The target is a germin-like protein from coffee, Coffea arabica. The site of interest is a stretch of its beta strands and the loops around them, and the binder is a 70-residue miniprotein that starts without a reliably predicted pose. The structures and outcomes here come from a computational model and have not been verified by experiment.

Target sequence: MNLNDYPCKNPSDATSDDFCYKGFMNDNKVFNIYGLSISQATANNFPGLNSLGISMIQAELLKGGVVRPHTHPRASELVVCTKGRILVGFVTTDSVFLYKILKPKMVFVIPQAMLHMVINVGKGNALLYAKLQQSKSRSLFNSTPSVPDAA

Starting binder: MSLKEFFRKLLEEVESDDDSDDDDEDGVHPIPLTPDELEILELFIRRLMSSGNPSGFTLKELVKAFIKMQ

Structure prediction before any mutation:
């Protein structure tokens, strides 16, 4: 990622608003064909994250909705459920499947590069937040943390 | 635990009307997948993804089918 693609400020010009993200207060979510609406806080739209190697995702799933199986080759992921019931699982390189059904306030970690998915197993919409933390800066630019289809 | 047991547990969650505590233990056990079971899991995911905008009814029927398949 080229830093010229993201706004940078001199430290003396920084304000508290640079470090506060309001984008998860969205009222008009659009769901894809998998019943998923995803919103991301990345350096592109949240200047306080610039060069920190972290990002955050809000995902809402309709009943039966899914986050398709995918990987984050350069990041680990910490998932918290805040509404509903979600199945979160990953498959190791040794073909072991590990999962948990998360209820509100439960947290699940997905180690770097593990193939994982999320399924809403509840009766209504589910809401989760995830923090991604990059272990190497190079993968930021190869698969940008803001890929909309990934959780 | 086996992949068949995983699907049975998933069906219970989808059919359950309660948010109860009777599911505390079911997500923590590893499921070693045989090559055939990995294919079954992949097929399940493809079928779930190919249904378009999924519903709980569609998910329930799909899970039942995969239980019978095994």

## Step 1: Positions 30, 51 and 54

Problem: What happens when the binder's strand residue proline 30 changes to arginine, with serine 51 to alanine and proline 54 to methionine in a loop?

Solution: The variant comes out ahead in the prediction and becomes the working design. A pose emerges, with Arg30 against the target's Val96 and Leu98, Met54 grazing its Lys63 and Gly64, and Ala51 making no lasting contact. Removing proline may favor strand pairing, though no substitution is tested alone.

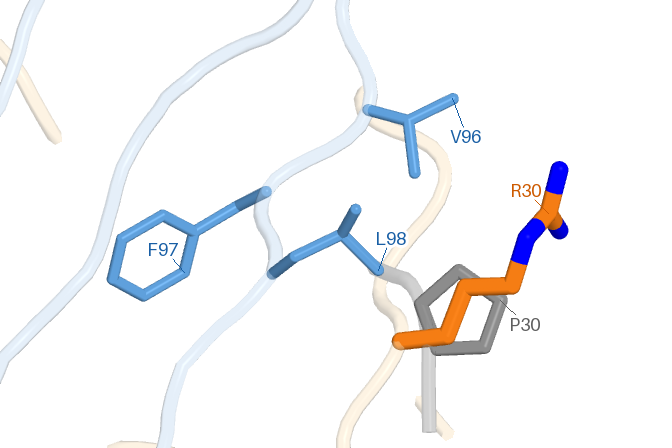
Proline 30 to arginine near Val96, Phe97 and Leu98, with the old side chain gray, the new one orange and target residues blue. In every panel, a dashed line is a polar contact in that particular model; the text goes by what most predictions agree on, which may be fewer bonds.

## Step 2: Positions 13, 24 and 59

Problem: How do glutamate 13 to glutamine and leucine 59 to phenylalanine, both helical, fare with aspartate 24 to serine in a loop?

Solution: A far weaker binder is expected, and no reliable pose remains. Glu13 forms a salt bridge with the target's Arg85, which neutral glutamine cannot keep. Crowding where Leu59 meets the target's Gly64 could also contribute.

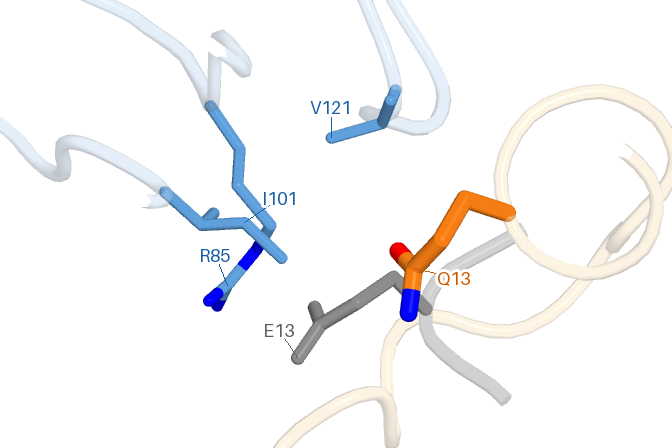
Glutamate 13 to glutamine beside the target's Arg85, Ile101 and Val121.

## Step 3: Positions 6 and 21

Problem: What about phenylalanine 6 to histidine in the first helix, with aspartate 21 to glutamine in a loop?

Solution: The pair falls far behind in the prediction, leaving the pose uncertain. Phe6 rests on the target's Leu87, Phe97 and Tyr99, a greasy patch that probably suits polar histidine poorly. Asp21 only brushes the target's Lys103, making it the less likely cause.

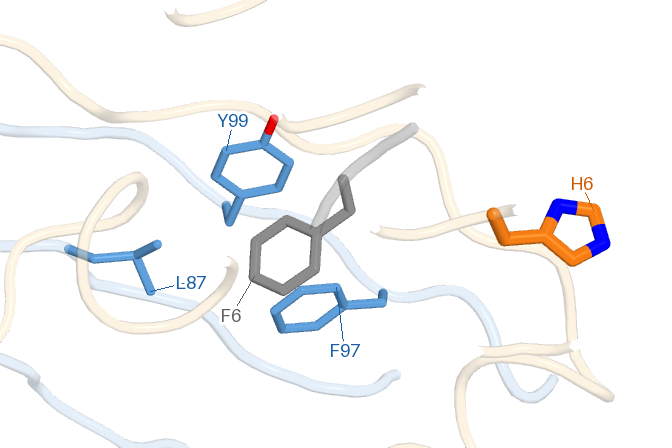
Phenylalanine 6 to histidine, overlaid on the earlier pose by the target's Leu87, Phe97 and Tyr99.

## Step 4: Position 24

Problem: Does aspartate 24 to glutamate, in a loop, matter?

Solution: The prediction is about level, so aspartate stays. Both side chains are acidic, and neither steadily touches the target.

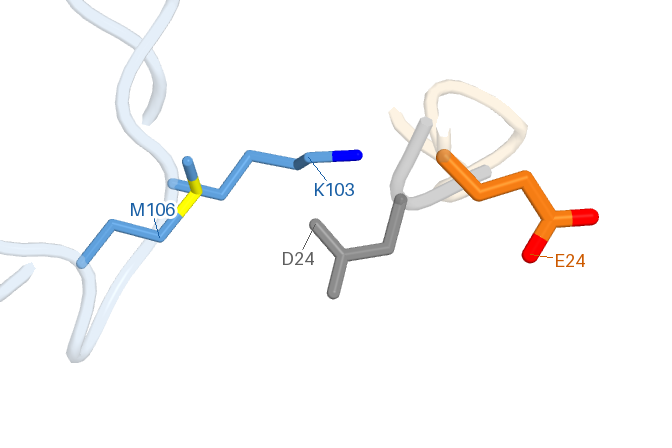
Aspartate 24 to glutamate, with the target's Lys103 and Met106.

## Step 5: Position 32

Problem: What does proline 32 to asparagine do in the strand?

Solution: Predicted binding hardly moves, and proline remains. Either residue just skims the target's Ser95 and Val96. The binder's Ile31 and Asp19 lose their packing on Tyr99 and Lys123, respectively, at no evident cost.

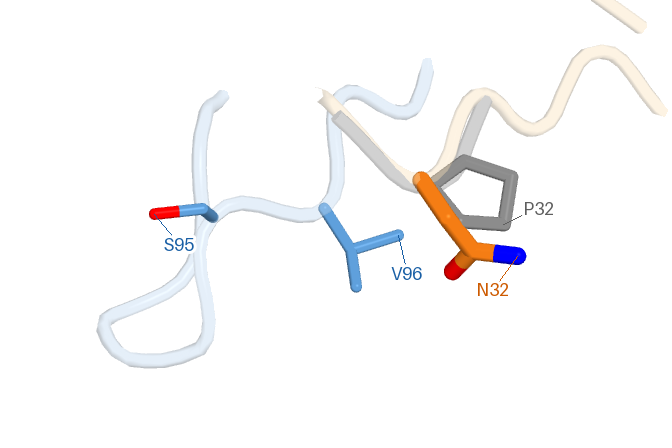
Proline 32 to asparagine near the target's Ser95 and Val96.

## Step 6: Positions 6, 24 and 45

Problem: What follows from phenylalanine 6 to tyrosine, aspartate 24 to serine and, in the second helix, isoleucine 45 to phenylalanine?

Solution: The model expects a much weaker binder and cannot place it with confidence. Tyrosine brings a hydroxyl to Phe6's hydrophobic patch, while a rigid ring may not fit where Ile45 meets the target's Pro69 and Met117. Ser24 also appears in step 2, so it cannot be cleared.

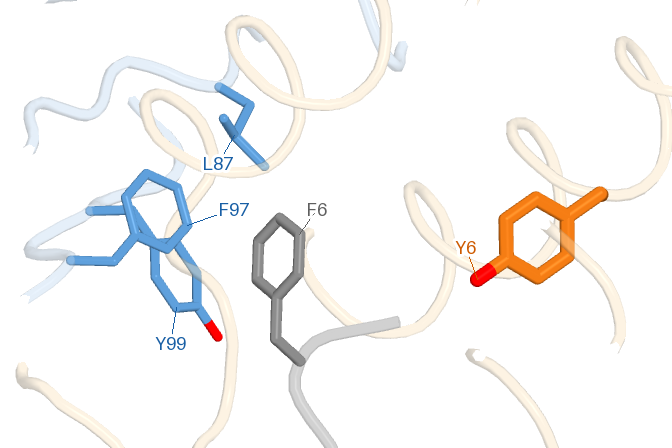
Phenylalanine 6 to tyrosine, overlaid on the earlier pose by the target's Leu87, Phe97 and Tyr99.

## Step 7: Positions 19, 26 and 31

Problem: How do the loop substitutions aspartate 19 to tyrosine and aspartate 26 to glutamate combine with isoleucine 31 to valine in the strand?

Solution: The prediction is roughly a tie, and none is kept. Val31 preserves isoleucine's backbone hydrogen bond to the target's Phe97 and its packing on Phe97 and Tyr99. Glu26 loses a salt bridge to the target's Lys100 and Tyr19 leaves Lys123, perhaps offset by a new hydrogen bond from the binder's Val14 backbone to Lys123.

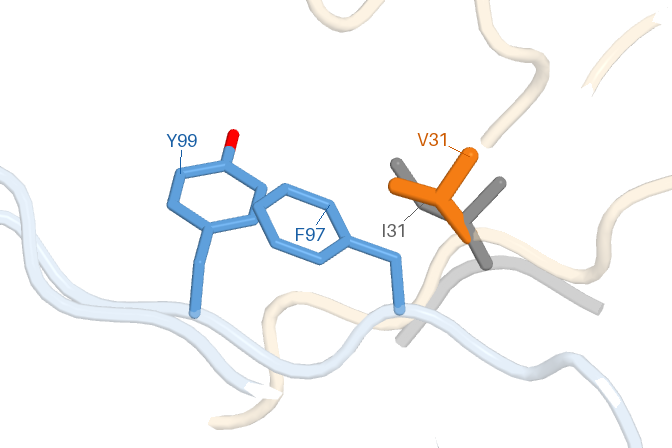
Isoleucine 31 to valine beside the target's Phe97 and Tyr99.

## Step 8: Position 55

Problem: What is the effect of serine 55 to asparagine, in a loop?

Solution: The expected result is a stronger binder, and the substitution carries forward. Like serine, Asn55 only grazes the target's Lys63, but its neighbors engage. The binder's Asn53 now packs on Gly35 and hydrogen bonds to Gly65's backbone, and its Gly56 forms a backbone hydrogen bond with Lys63. Asparagine may help by reshaping the loop.

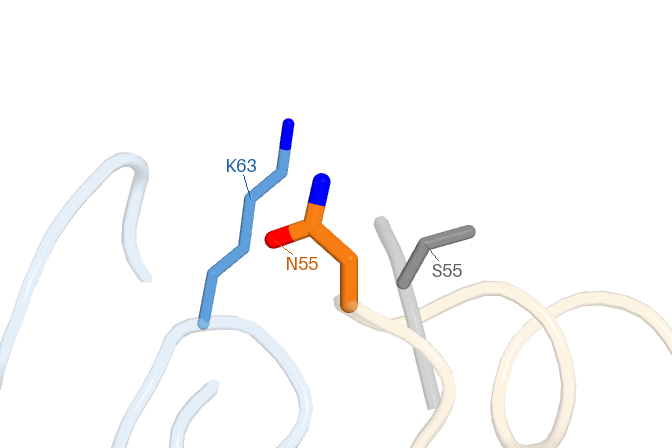
Serine 55 to asparagine near the target's Lys63.

## Step 9: Position 1

Problem: What does methionine 1 to phenylalanine do at the chain's tip?

Solution: Little changes in the prediction, so methionine stays. Its packing on the target's Tyr99 disappears with phenylalanine, suggesting that this contact contributes little.

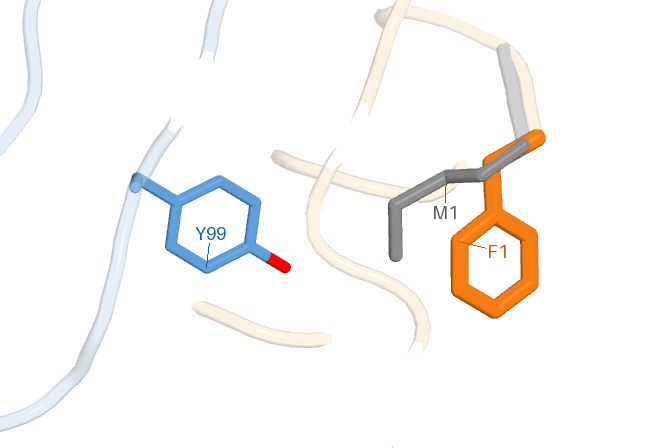
Methionine 1 to phenylalanine, with the target's Tyr99.

## Step 10: Positions 33 and 49

Problem: What about leucine 33 to phenylalanine, just past the strand, with methionine 49 to glutamine in the second helix?

Solution: This variant lands far behind in the prediction, without a dependable pose. Leu33 packs on the target's Ser95 and Phe97 and shares a backbone hydrogen bond with Ser95, which a bulkier ring might disrupt. Met49 lies against the target's Arg68 and Pro69, and either substitution could be responsible.

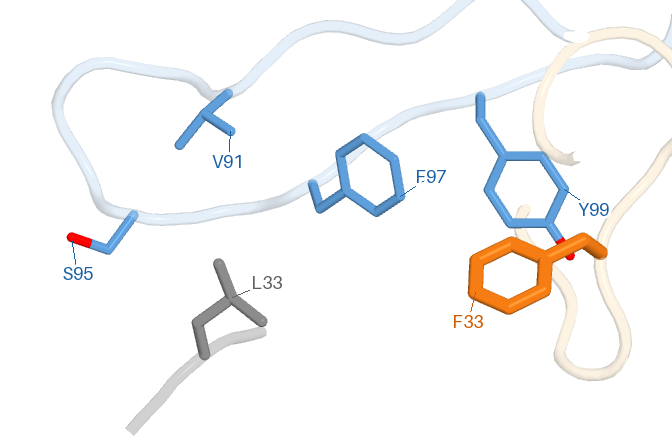
Leucine 33 to phenylalanine, overlaid on the earlier pose by the target's Val91, Ser95, Phe97 and Tyr99.

## Step 11: Positions 1, 30 and 53

Problem: How do methionine 1 to isoleucine, arginine 30 to valine and the loop substitution asparagine 53 to tyrosine fare?

Solution: A weaker binder is expected, so all are dropped. Shorter Val30 keeps the target's Leu98 but loses Val96, and Ile1 only brushes Tyr99. Tyr53 retains a backbone hydrogen bond to the target's Ile33 but gives up asparagine's contacts with Tyr34, Gly35 and Gly65. The losses may add up.

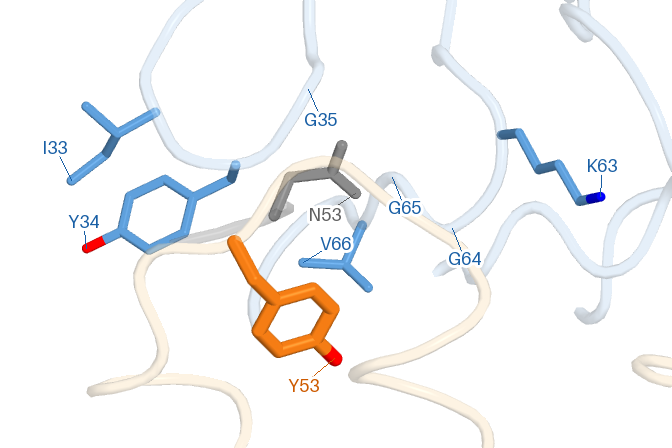
Asparagine 53 to tyrosine among the target's Ile33, Tyr34, Gly35 and Gly65.

## Step 12: Position 45

Problem: What comes of isoleucine 45 to methionine?

Solution: Methionine comes out ahead in the prediction and joins the working design. It keeps the target's Pro69 and Met117 and also reaches Leu115, while the binder's Phe44 settles onto Ile119. A long, flexible side chain seems to fill this hydrophobic patch better.

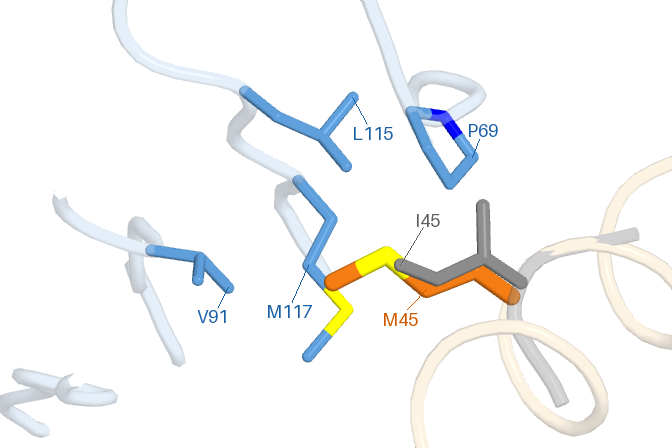
Isoleucine 45 to methionine by the target's Pro69, Leu115 and Met117.

## Step 13: Positions 52 and 53

Problem: What happens with glycine 52 to lysine and asparagine 53 to lysine, both in a loop?

Solution: The model predicts a stronger binder, and both are kept. The lysines only skim the target's Ile33, but the binder's Met54 takes over Asn53's backbone hydrogen bond to Ile33 and its packing on Tyr34. The binder's Met49 also switches its backbone hydrogen bond from Tyr34 to Arg68. The benefit probably comes from this rearrangement.

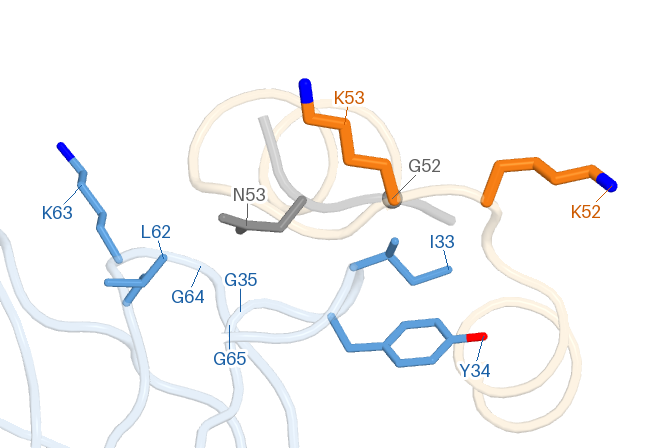
Glycine 52 to lysine and asparagine 53 to lysine near the target's Ile33, Tyr34 and Gly35.

## Step 14: Positions 26, 32 and 59

Problem: What about aspartate 26 to threonine, proline 32 to tryptophan and leucine 59 to tyrosine?

Solution: The trio is far behind in the prediction. Trp32 gains packing on the target's Val96, and Tyr59 adds a hydrogen bond to Asn120's backbone. However, Thr26 loses hold of the target's Lys100, and the binder's Phe44 and Leu48 come off Met117, Ile119 and Pro69. The added bulk may dislodge the second helix.

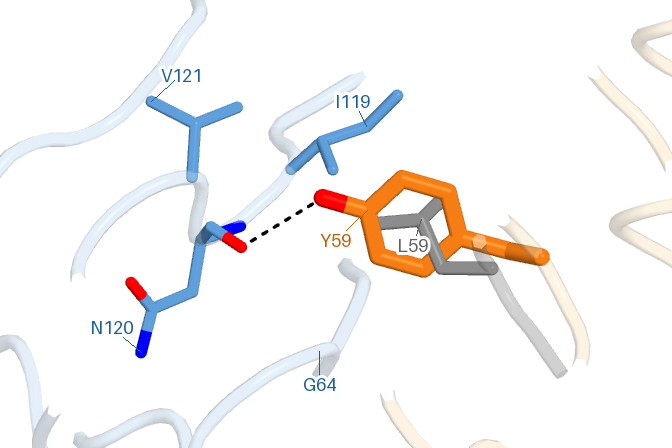
Leucine 59 to tyrosine by the target's Gly64, Ile119 and Asn120.

## Step 15: Position 38

Problem: How does leucine 38 to glutamine fare in the second helix?

Solution: The prediction is essentially unchanged, and leucine stays. Glutamine turns a glancing contact with the target's Ser95 into a hydrogen bond, which may only replace bonds to water.

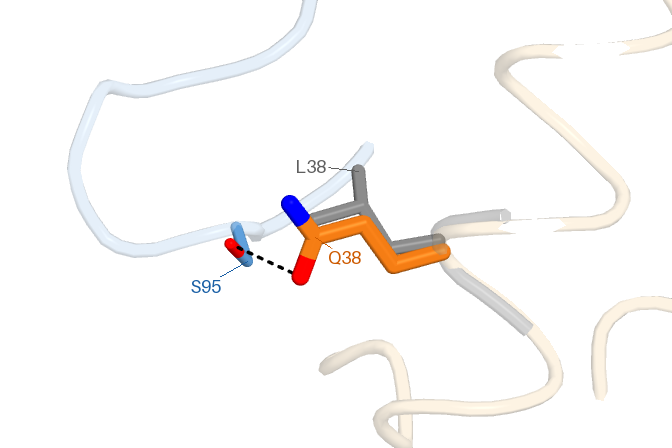
Leucine 38 to glutamine beside the target's Ser95.

## Step 16: Positions 19, 49 and 56

Problem: What follows from aspartate 19 to tyrosine, methionine 49 to serine and, in the third helix, glycine 56 to valine?

Solution: The variant is expected to be a stronger binder and becomes the working design. Ser49 keeps the backbone hydrogen bond to the target's Arg68 but loses packing on Pro69. Tyr19 leaves the target's Lys123, and Val56 gives up a backbone hydrogen bond to Lys63. These contacts do not explain the gain.

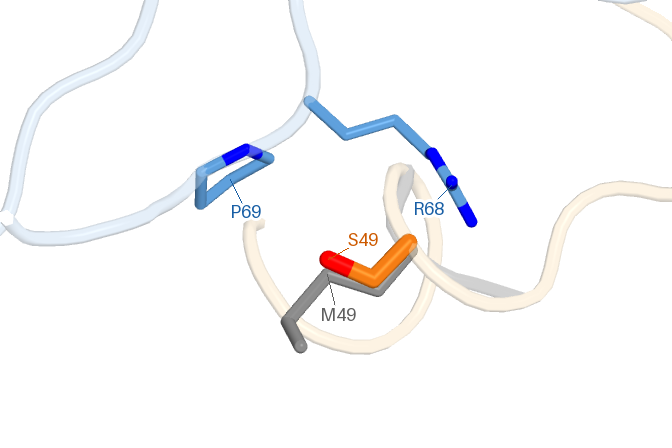
Methionine 49 to serine near the target's Arg68 and Pro69.

## Step 17: Positions 30, 31 and 56

Problem: How do arginine 30 to proline, isoleucine 31 to valine and valine 56 to proline fare?

Solution: They come out behind in the prediction and are set aside. Pro56 packs closer on the target's Lys63 and Gly64, and Val31 keeps Phe97 while gaining Tyr99. But Pro30 loses the target's Val96, as valine did, and the binder's Val28 and Ser16 lose Phe108 and Lys123, respectively. Arginine's reach may matter here.

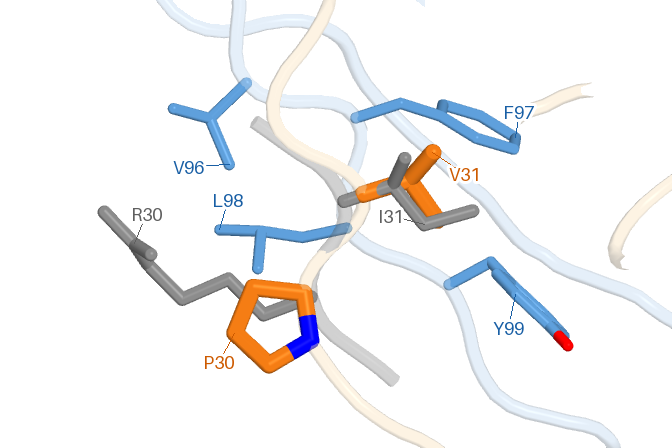
Arginine 30 to proline and isoleucine 31 to valine along the target's Val96, Phe97, Leu98 and Tyr99.

## What the target wants

The best design is that of step 16, far ahead of the start in the prediction and with a confidently modelled interface.

Final binder: MSLKEFFRKLLEEVESDDYSDDDDEDGVHRIPLTPDELEILELFMRRLSSAKKMNVFTLKELVKAFIKMQ

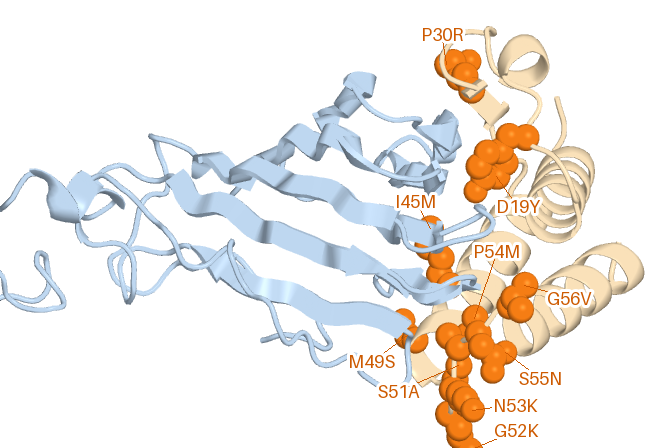
The final complex, with the target pale blue, the binder pale orange and side chains that differ from the start as orange spheres.

The predictions favor a binder whose His29, Ile31 and Leu33 pair backbone to backbone with the target's Tyr99, Phe97 and Ser95, with a long side chain at position 30 spanning Val96 and Leu98. Hydrophobic binder residues surround this pairing: Phe6 on Leu87, Phe97 and Tyr99, Phe44 and Leu59 on Ile119, and flexible Met45 on Pro69, Leu115 and Met117. An acid at position 13 complements the target's Arg85, and the loop around Asn55 seems to matter through its shape, with Met54 meeting the target's Ile33 and Tyr34.

The predictions argue against polar rings at binder position 6, a neutral residue at 13, valine or proline at 30, and aromatic bulk at 33, 45 or 59, although each of these warnings rests on substitutions made in combination.